The target is O-acetyl-ADP-ribose deacetylase 1 from Pantoea vagans.

Target sequence: MKKITVIQGDITKVSAEAIVNAANSSLLGGGGVDGAIHRAGGPVILAECQLIRNRQGGCKVGDAVITGAGNLPADYVIHTVGPRWSDGRHDEDALLKRAYQSCFKLVDYHGIKTVSFPNISTGIYGFPKERAATIALDVIKHCIAENRTLENVNLVCFDAENYDLYLKLLN

Starting nanobody, numbered sequentially along the chain: QLQLVESGGGLVQAGGSLRLSCTASGSPLGMGWFRQGPGKEREFVAYIVVSDGTTYYADSVKGRFTISRDNAKNTLYLQMNSLKSEDTAVYYCAAFYFYGEPIHVWGKGTRVTVSS

This is the structural model for those sequences.
Amino acid sequence: MKKITVIQGDITKVSAEAIVNAANSSLLGGGGVDGAIHRAGGPVILAECQLIRNRQGGCKVGDAVITGAGNLPADYVIHTVGPRWSDGRHDEDALLKRAYQSCFKLVDYHGIKTVSFPNISTGIYGFPKERAATIALDVIKHCIAENRTLENVNLVCFDAENYDLYLKLLN
Amino acid sequence: QLQLVESGGGLVQAGGSLRLSCTASGSPLGMGWFRQGPGKEREFVAYIVVSDGTTYYADSVKGRFTISRDNAKNTLYLQMNSLKSEDTAVYYCAAFYFYGEPIHVWGKGTRVTVSS
């Protein structure tokens, strides 16, 4: 049976076959989870992000790309770009949904059995936390039901508010 | 299918030198070395970008190890100098391809043992 596990903690210290990064469209790193992943994983992740950027210009909002994980306790990093929140009238819900869906396409394509997700777009990008958690869980449950190799999805929350929201919505 | 073949591992005394080789099939965009010591997690050692030759090193090996590539032979090298006992590990070659599956290809590893 496939599991959804909710963890409060540092995603860079949770073992999984793939770790999802809340990236920006440049793929060149940033703050928050993105900074933590690049710091803990080391320079290979940025080097491979630069190769992807040179080939395709970066990663569009709602899309995902995959790199090696360097020194992270994972084999892959899946970099996805969630939307910046404005007023909910700029396709923010659909773009956040697409970001999760893009990650799961790569999970299926690479036969990944365990994947860890951070909260996407709910930090500096300003997506309302309860709204984002509802969208994320809807996509995750749907993709888990359709995926053949996935065994476990970790939802790794840095802050207590997002952690408590997932627990409430999964009860 | 894509393949990586490592060679050059062995037993060497501390302070000594060793050169690892890795021959890749296909056209990788980047190649690197990782290592896994006894009871340790796999760790990054060195990486090279094929198109422009940019290199990256783990802090623990800077100044002692040199990564290089022979483009004509599609062969990656790791020159390891001033070896220490903590360099004892299985060394893995890895390559990054941006087409088809997989995105990363790994070799089977070559063992390096540094004796005191």

All structures and binding outcomes here are computed predictions, and none comes from an experiment.

## Design 1: F98T

Binder F98, which rests against target I52 and R55, becomes threonine. Predicted binding is essentially unchanged, and the starting design remains the incumbent. T98 loses I52 but stays against R55 and hydrogen-bonds to it, so polar contacts may compensate for the missing ring.

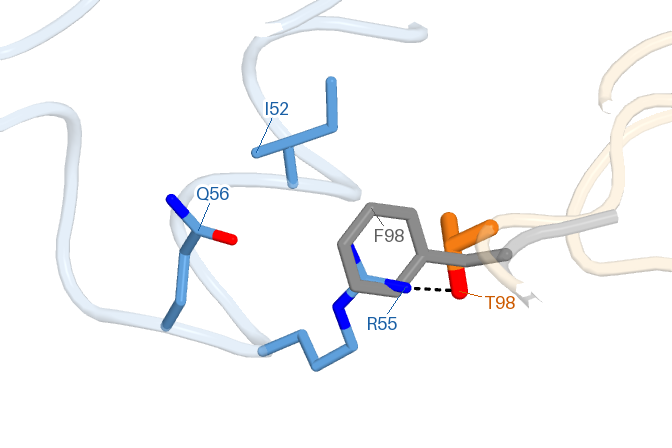
F98T, with the old side chain in gray, the new one in orange, and target I52, R55 and Q56 in blue. In every panel, a dashed line is a polar contact in that particular model; the text follows the consensus of the predictions, so the two can differ.

## Design 2: F96L/H104R

Binder F96 lies against target E48, L51 and I52, on a helix, while binder H104 hydrogen-bonds to E48 and touches target G68. With leucine and arginine in their places, the design ranks worse and is dropped. L96 only grazes E48 and L51, and R104 hardly reaches target H110. The binder shifts, and its Y47 loses a hydrogen bond to E48. A looser fit on the helix may be the cause, though neither mutation is isolated.

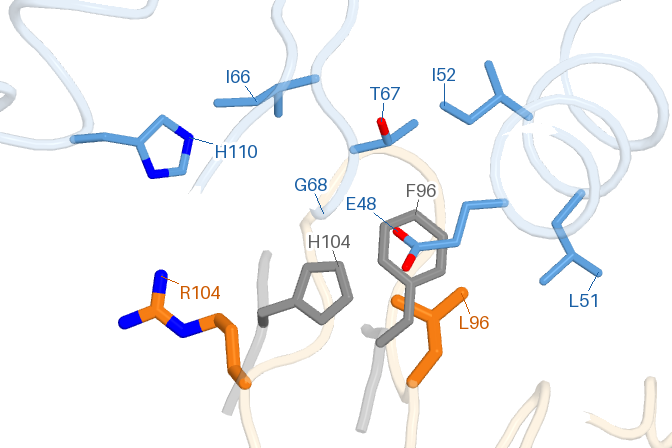
F96L/H104R, with target E48, L51, I52, G68 and H110.

## Design 3: F98Y/E101M

This design adds a hydroxyl to binder F98, beside target I52 and R55, and removes the charge of binder E101, beside target Y109. Predicted affinity is far lower, so the incumbent stays. The binder cannot be placed reliably, leaving no contacts to explain the loss.

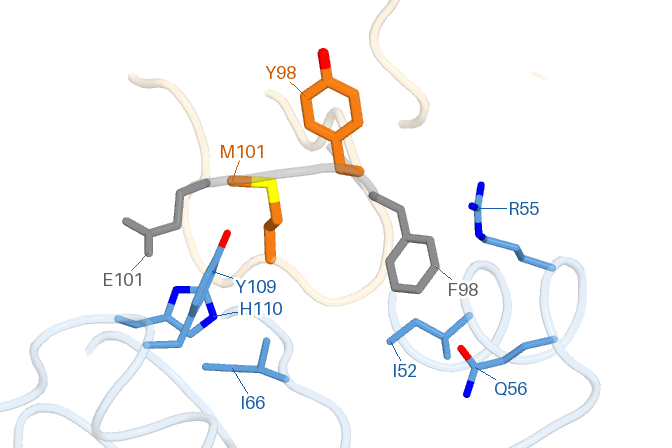
F98Y/E101M, with target I52, R55 and Y109.

## Design 4: D52S

Binder D52, which makes no consistent contact with the target, becomes serine. The modelled interaction gets much stronger, and D52S is carried forward. S52 has no lasting partner either. Elsewhere, binder E41 gains a hydrogen bond to target S15, binder Y56 reaches target V44, and binder F98 trades target I52 for Q56. Binder F44 and Y47 lose target P43 and A47, respectively. Removing the charge may alter how the binder settles, but the contacts offer no direct explanation.

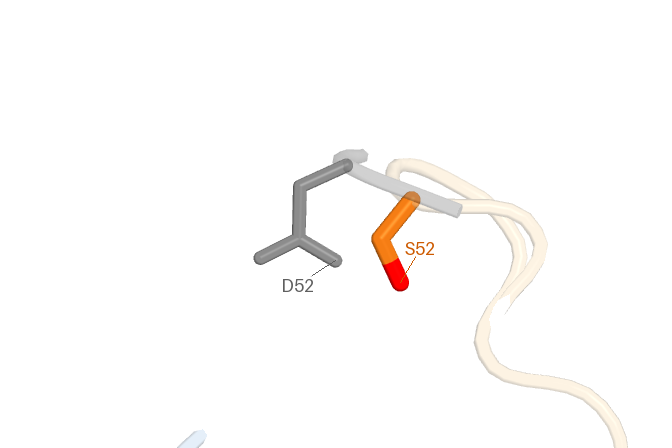
D52S, with no target residue near enough to draw.

## Design 5: Y56M/P102W/H104G

In the incumbent, binder Y56 covers target P43, V44 and A47, binder P102 meets target I52 and V65, and binder H104 meets target G68 and Y76. Replacing all three is expected to reduce affinity sharply, and the mutations are discarded. No dependable pose emerges. Losing a rigid proline and adding a flexible glycine could disorder the binder loop, although the individual effects are unknown.

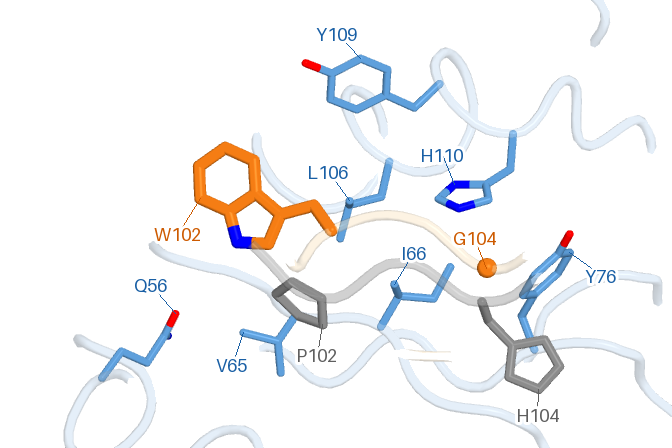
P102W and H104G, with target V65, I66, Y76 and Y109.

## Design 6: F96L/Y99D/H104F

Binder F96 touches target E48, L51, I52 and T67, binder Y99 has no regular partner, and binder H104 lies by target G68 and Y76. The triple mutant ranks far worse and is set aside. Its placement is too uncertain to show which mutation does the damage.

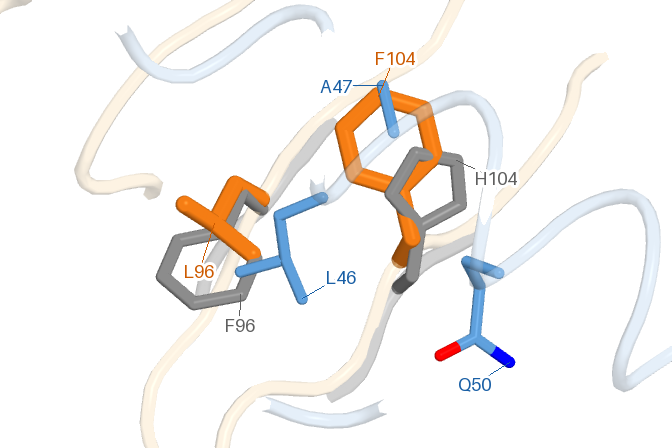
H104F and F96L, with the old binder overlaid on the new pose, near target L46, A47 and Q50.

## Design 7: Y56F/H104L

Binder Y56, over target P43, V44 and A47, loses its hydroxyl, and binder H104, against target G68 and Y76, becomes leucine. Predicted binding is improved, and both mutations join D52S in the incumbent. F56 keeps the same partners, L104 retains Y76, and binder I103 gains contact with target Y109. Leucine plausibly suits the Y76 ring, but the gain belongs to the pair.

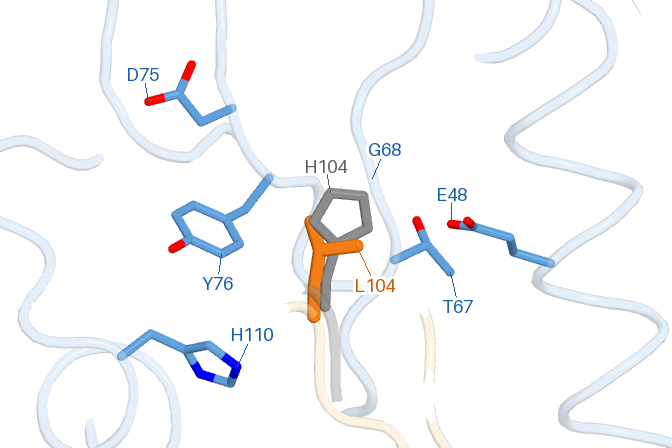
H104L, with target T67, G68, Y76 and H110.

## Design 8: I103R/L104R

Arginines replace binder I103, next to target Y109, and binder L104, next to target Y76. The modelled interaction gets weaker, and neither is kept. R103 hydrogen-bonds to Y109, while R104 forms a salt bridge with target E48 and a backbone hydrogen bond to target H110. Binder F34 loses target G70. The new polar contacts may not repay the cost of stripping water from adjacent charges.

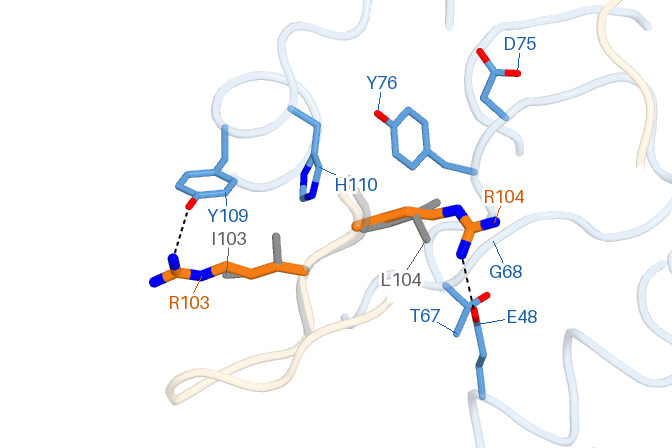
I103R/L104R, with target E48, Y76, Y109 and H110.

## Design 9: F96L

Binder F96, in contact with target E48, L51, I52 and T67, now changes to leucine alone. Predicted affinity is probably lower, and the incumbent holds. L96 keeps E48 and L51 but loses I52 and T67, suggesting that the smaller side chain fills this space less well in this background.

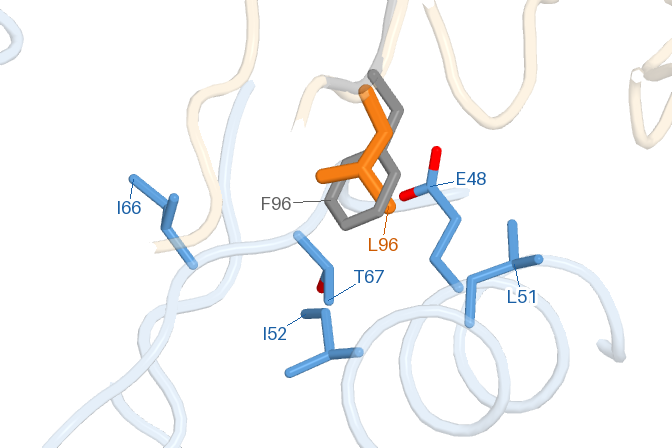
F96L, with target E48, L51, I52 and T67.

## Design 10: L29Q/F98D

Binder L29 leans on target L51 and R55, and binder F98 on target R55 and Q56. Making both polar is expected to reduce affinity, so the pair is dropped. Q29 only brushes L51, while D98 forms a salt bridge with R55. The lost nonpolar contact may outweigh that charge pairing.

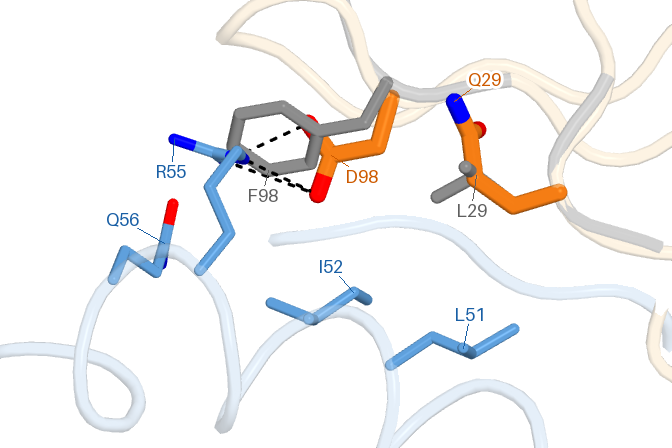
L29Q/F98D, with target L51, I52, R55 and Q56.

## Design 11: V49T/F56Y/F96L

Binder V49 just grazes target L51, binder F56 covers target P43, V44 and A47, and binder F96 meets target E48, L51, I52 and T67. With threonine, tyrosine and leucine there, the design ranks slightly better and becomes the incumbent, retaining D52S and H104L.

T49 now sits against L51, the restored Y56 covers the same patch, and L96 holds E48, L51 and I52. Binder L104 picks up T67. These neighboring contacts may accommodate leucine at 96, but nothing shows that F96L itself helps.

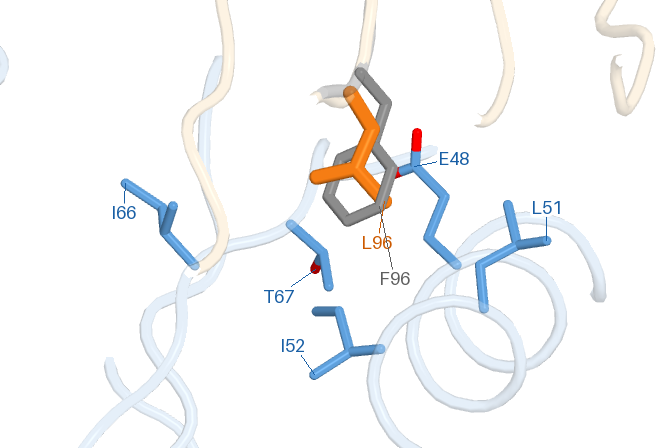
F96L, with target E48, L51, I52, I66 and T67.

## Design 12: L96F/I103R/L104Y

Binder L96 touches target E48, L51 and I52, and binder I103 touches target Y109. Binder L104 lies against target T67, G68 and Y76, with a backbone hydrogen bond to H110. Mutating all three leaves predicted affinity about level, and the incumbent stays. F96 keeps the same partners, R103 adds a hydrogen bond to Y109, and Y104 also reaches E48. Losses may offset these gains, as binder E41 releases target S15 and binder F44 leaves target G70.

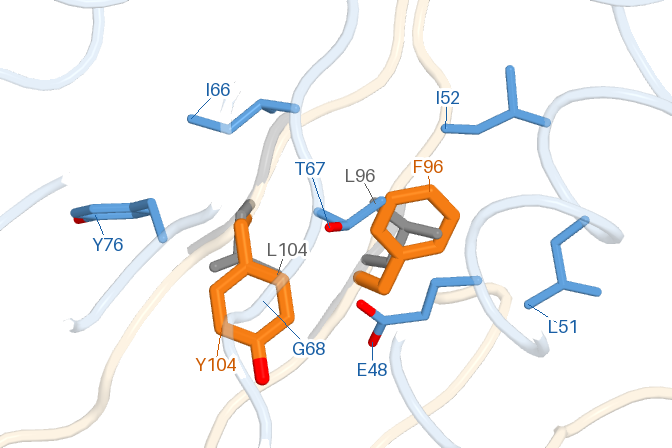
L104Y and L96F, with target E48, L51, I52 and Y76.

## Design 13: S52D/I103F/L104Y

Binder S52, without a regular partner, returns to aspartate. Aromatic rings replace binder I103, on target Y109, and binder L104, on target T67, G68 and Y76. The design ranks about the same and is not adopted. D52 still lacks a partner, F103 keeps Y109, and Y104 adds target E48. Given design 4, either serine matters less in this background or the rings mask its loss.

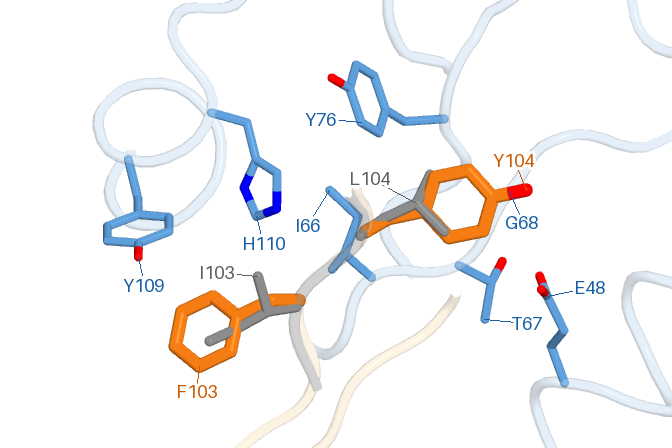
L104Y and I103F, with target E48, G68, Y76 and Y109.

## Design 14: I103R/L104Y

Binder I103, beside target Y109, and binder L104, beside target T67, G68 and Y76, change as in design 12, with binder L96 left alone. Predicted binding hardly moves, and the incumbent is retained. R103 hydrogen-bonds to Y109, and Y104 preserves the leucine's contacts. R103 is tolerated here, which hints that the trouble in design 8 lies with R104 or the paired charges, although the backgrounds differ.

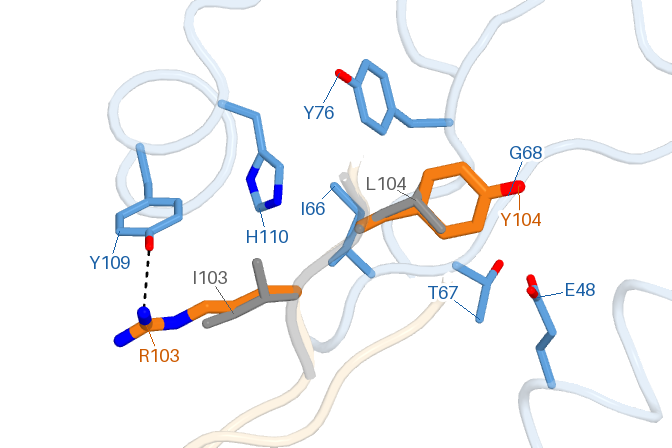
I103R/L104Y, with target T67, Y76, Y109 and H110.

## Design 15: I103V

Binder I103, against target Y109, is shortened by one carbon to valine. The modelled interaction gets far weaker, and isoleucine stays. The binder adopts a different pose, with V103 only skimming target L46. Valine may be too short to hold Y109, which isoleucine, arginine and phenylalanine all reach, though that hardly accounts for so large an effect.

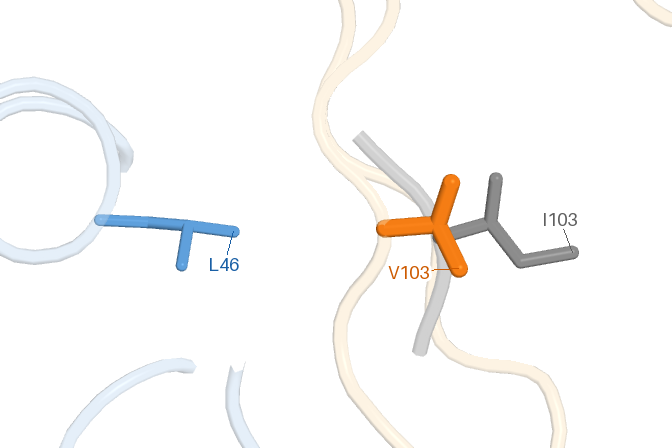
I103V, with the old binder overlaid on the new pose, near target L46.

## Design 16: G30F/P102F/L104N

Binder G30 lightly touches target L51, binder P102 rests on target I52 and V65, and binder L104 on target T67, G68 and Y76. With two phenylalanines and an asparagine, predicted binding is greatly reduced, and the design is discarded. There is no trustworthy pose to interpret. As in design 5, a bulky ring replaces P102, but accompanying mutations obscure its role both times.

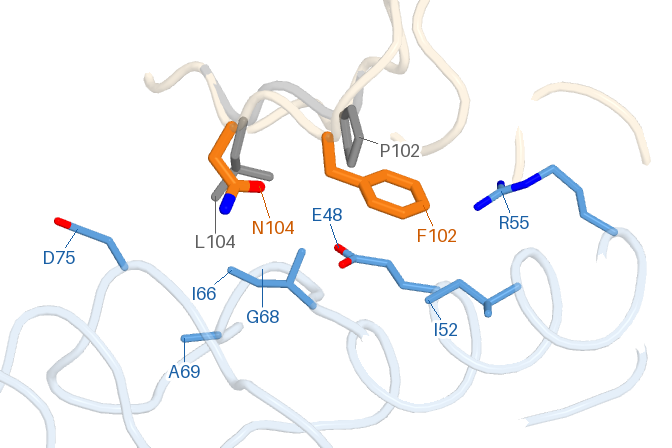
L104N and P102F, with the old binder overlaid on the new pose, near target E48, I52, R55 and G68.

## Design 17: L29I/Y47V/Y56L

Binder L29 touches target L51. Binder Y47 lies on target V44 and hydrogen-bonds to E48, and binder Y56 covers target P43, V44 and A47. Predicted affinity is lower with the three mutations, so the incumbent stands. The binder docks differently, with I29 on target R39, V47 on P43 and V44, and L56 on target G70. Losing both tyrosines may remove the broad surfaces that orient it on the helix.

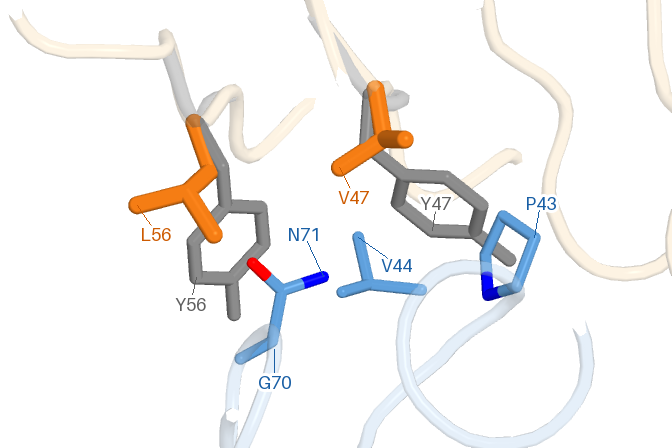
Y47V and Y56L, with the old binder overlaid on the new pose, near target P43, V44, G70 and N71.

## Final design

The best overall is design 11, which differs from the start by V49T/D52S/F96L/H104L. It ranks far better than the starting nanobody, and its interface is predicted with confidence.

Final sequence: QLQLVESGGGLVQAGGSLRLSCTASGSPLGMGWFRQGPGKEREFVAYITVSSGTTYYADSVKGRFTISRDNAKNTLYLQMNSLKSEDTAVYYCAALYFYGEPILVWGKGTRVTVSS

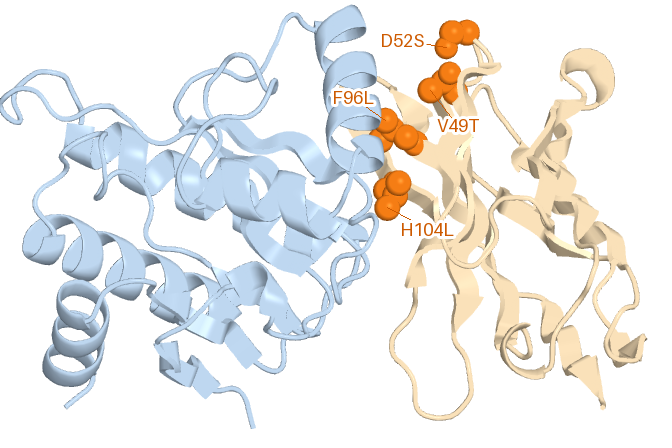
The final complex, with the target in pale blue, the binder in pale orange, and side chains that differ from the start as orange spheres.

## What the predictions favor

The predictions favor largely nonpolar coverage of the target's helical face from P43 to Q56. Binder Y47 supplies a ring and a hydrogen bond to target E48, and either tyrosine or phenylalanine at binder 56 covers target P43, V44 and A47. Binder L29, T49 and L96 surround target L51, with phenylalanine also workable at 96. Against target R55, binder 98 accepts phenylalanine or, in the starting background, threonine.

Beside that helix, the favored binder loop keeps P102 on target I52 and V65, a side chain larger than valine at 103 on target Y109, and leucine or tyrosine at 104 on target T67, G68 and Y76. Binder W106 also meets Y76. Polar contacts link binder E41 to target S15 and binder R42 to target D75, though none of these three binder positions is mutated. Serine is the safer choice at binder 52, where its large predicted benefit appears indirect and may depend on context.

The clearest change to avoid is I103V. The predictions also disfavor combinations that put a bulky ring at binder 102, pair arginines at 103 and 104, make both 29 and 98 polar, or remove the rings at both 47 and 56. Added hydrogen bonds and salt bridges are not enough here to raise predicted affinity.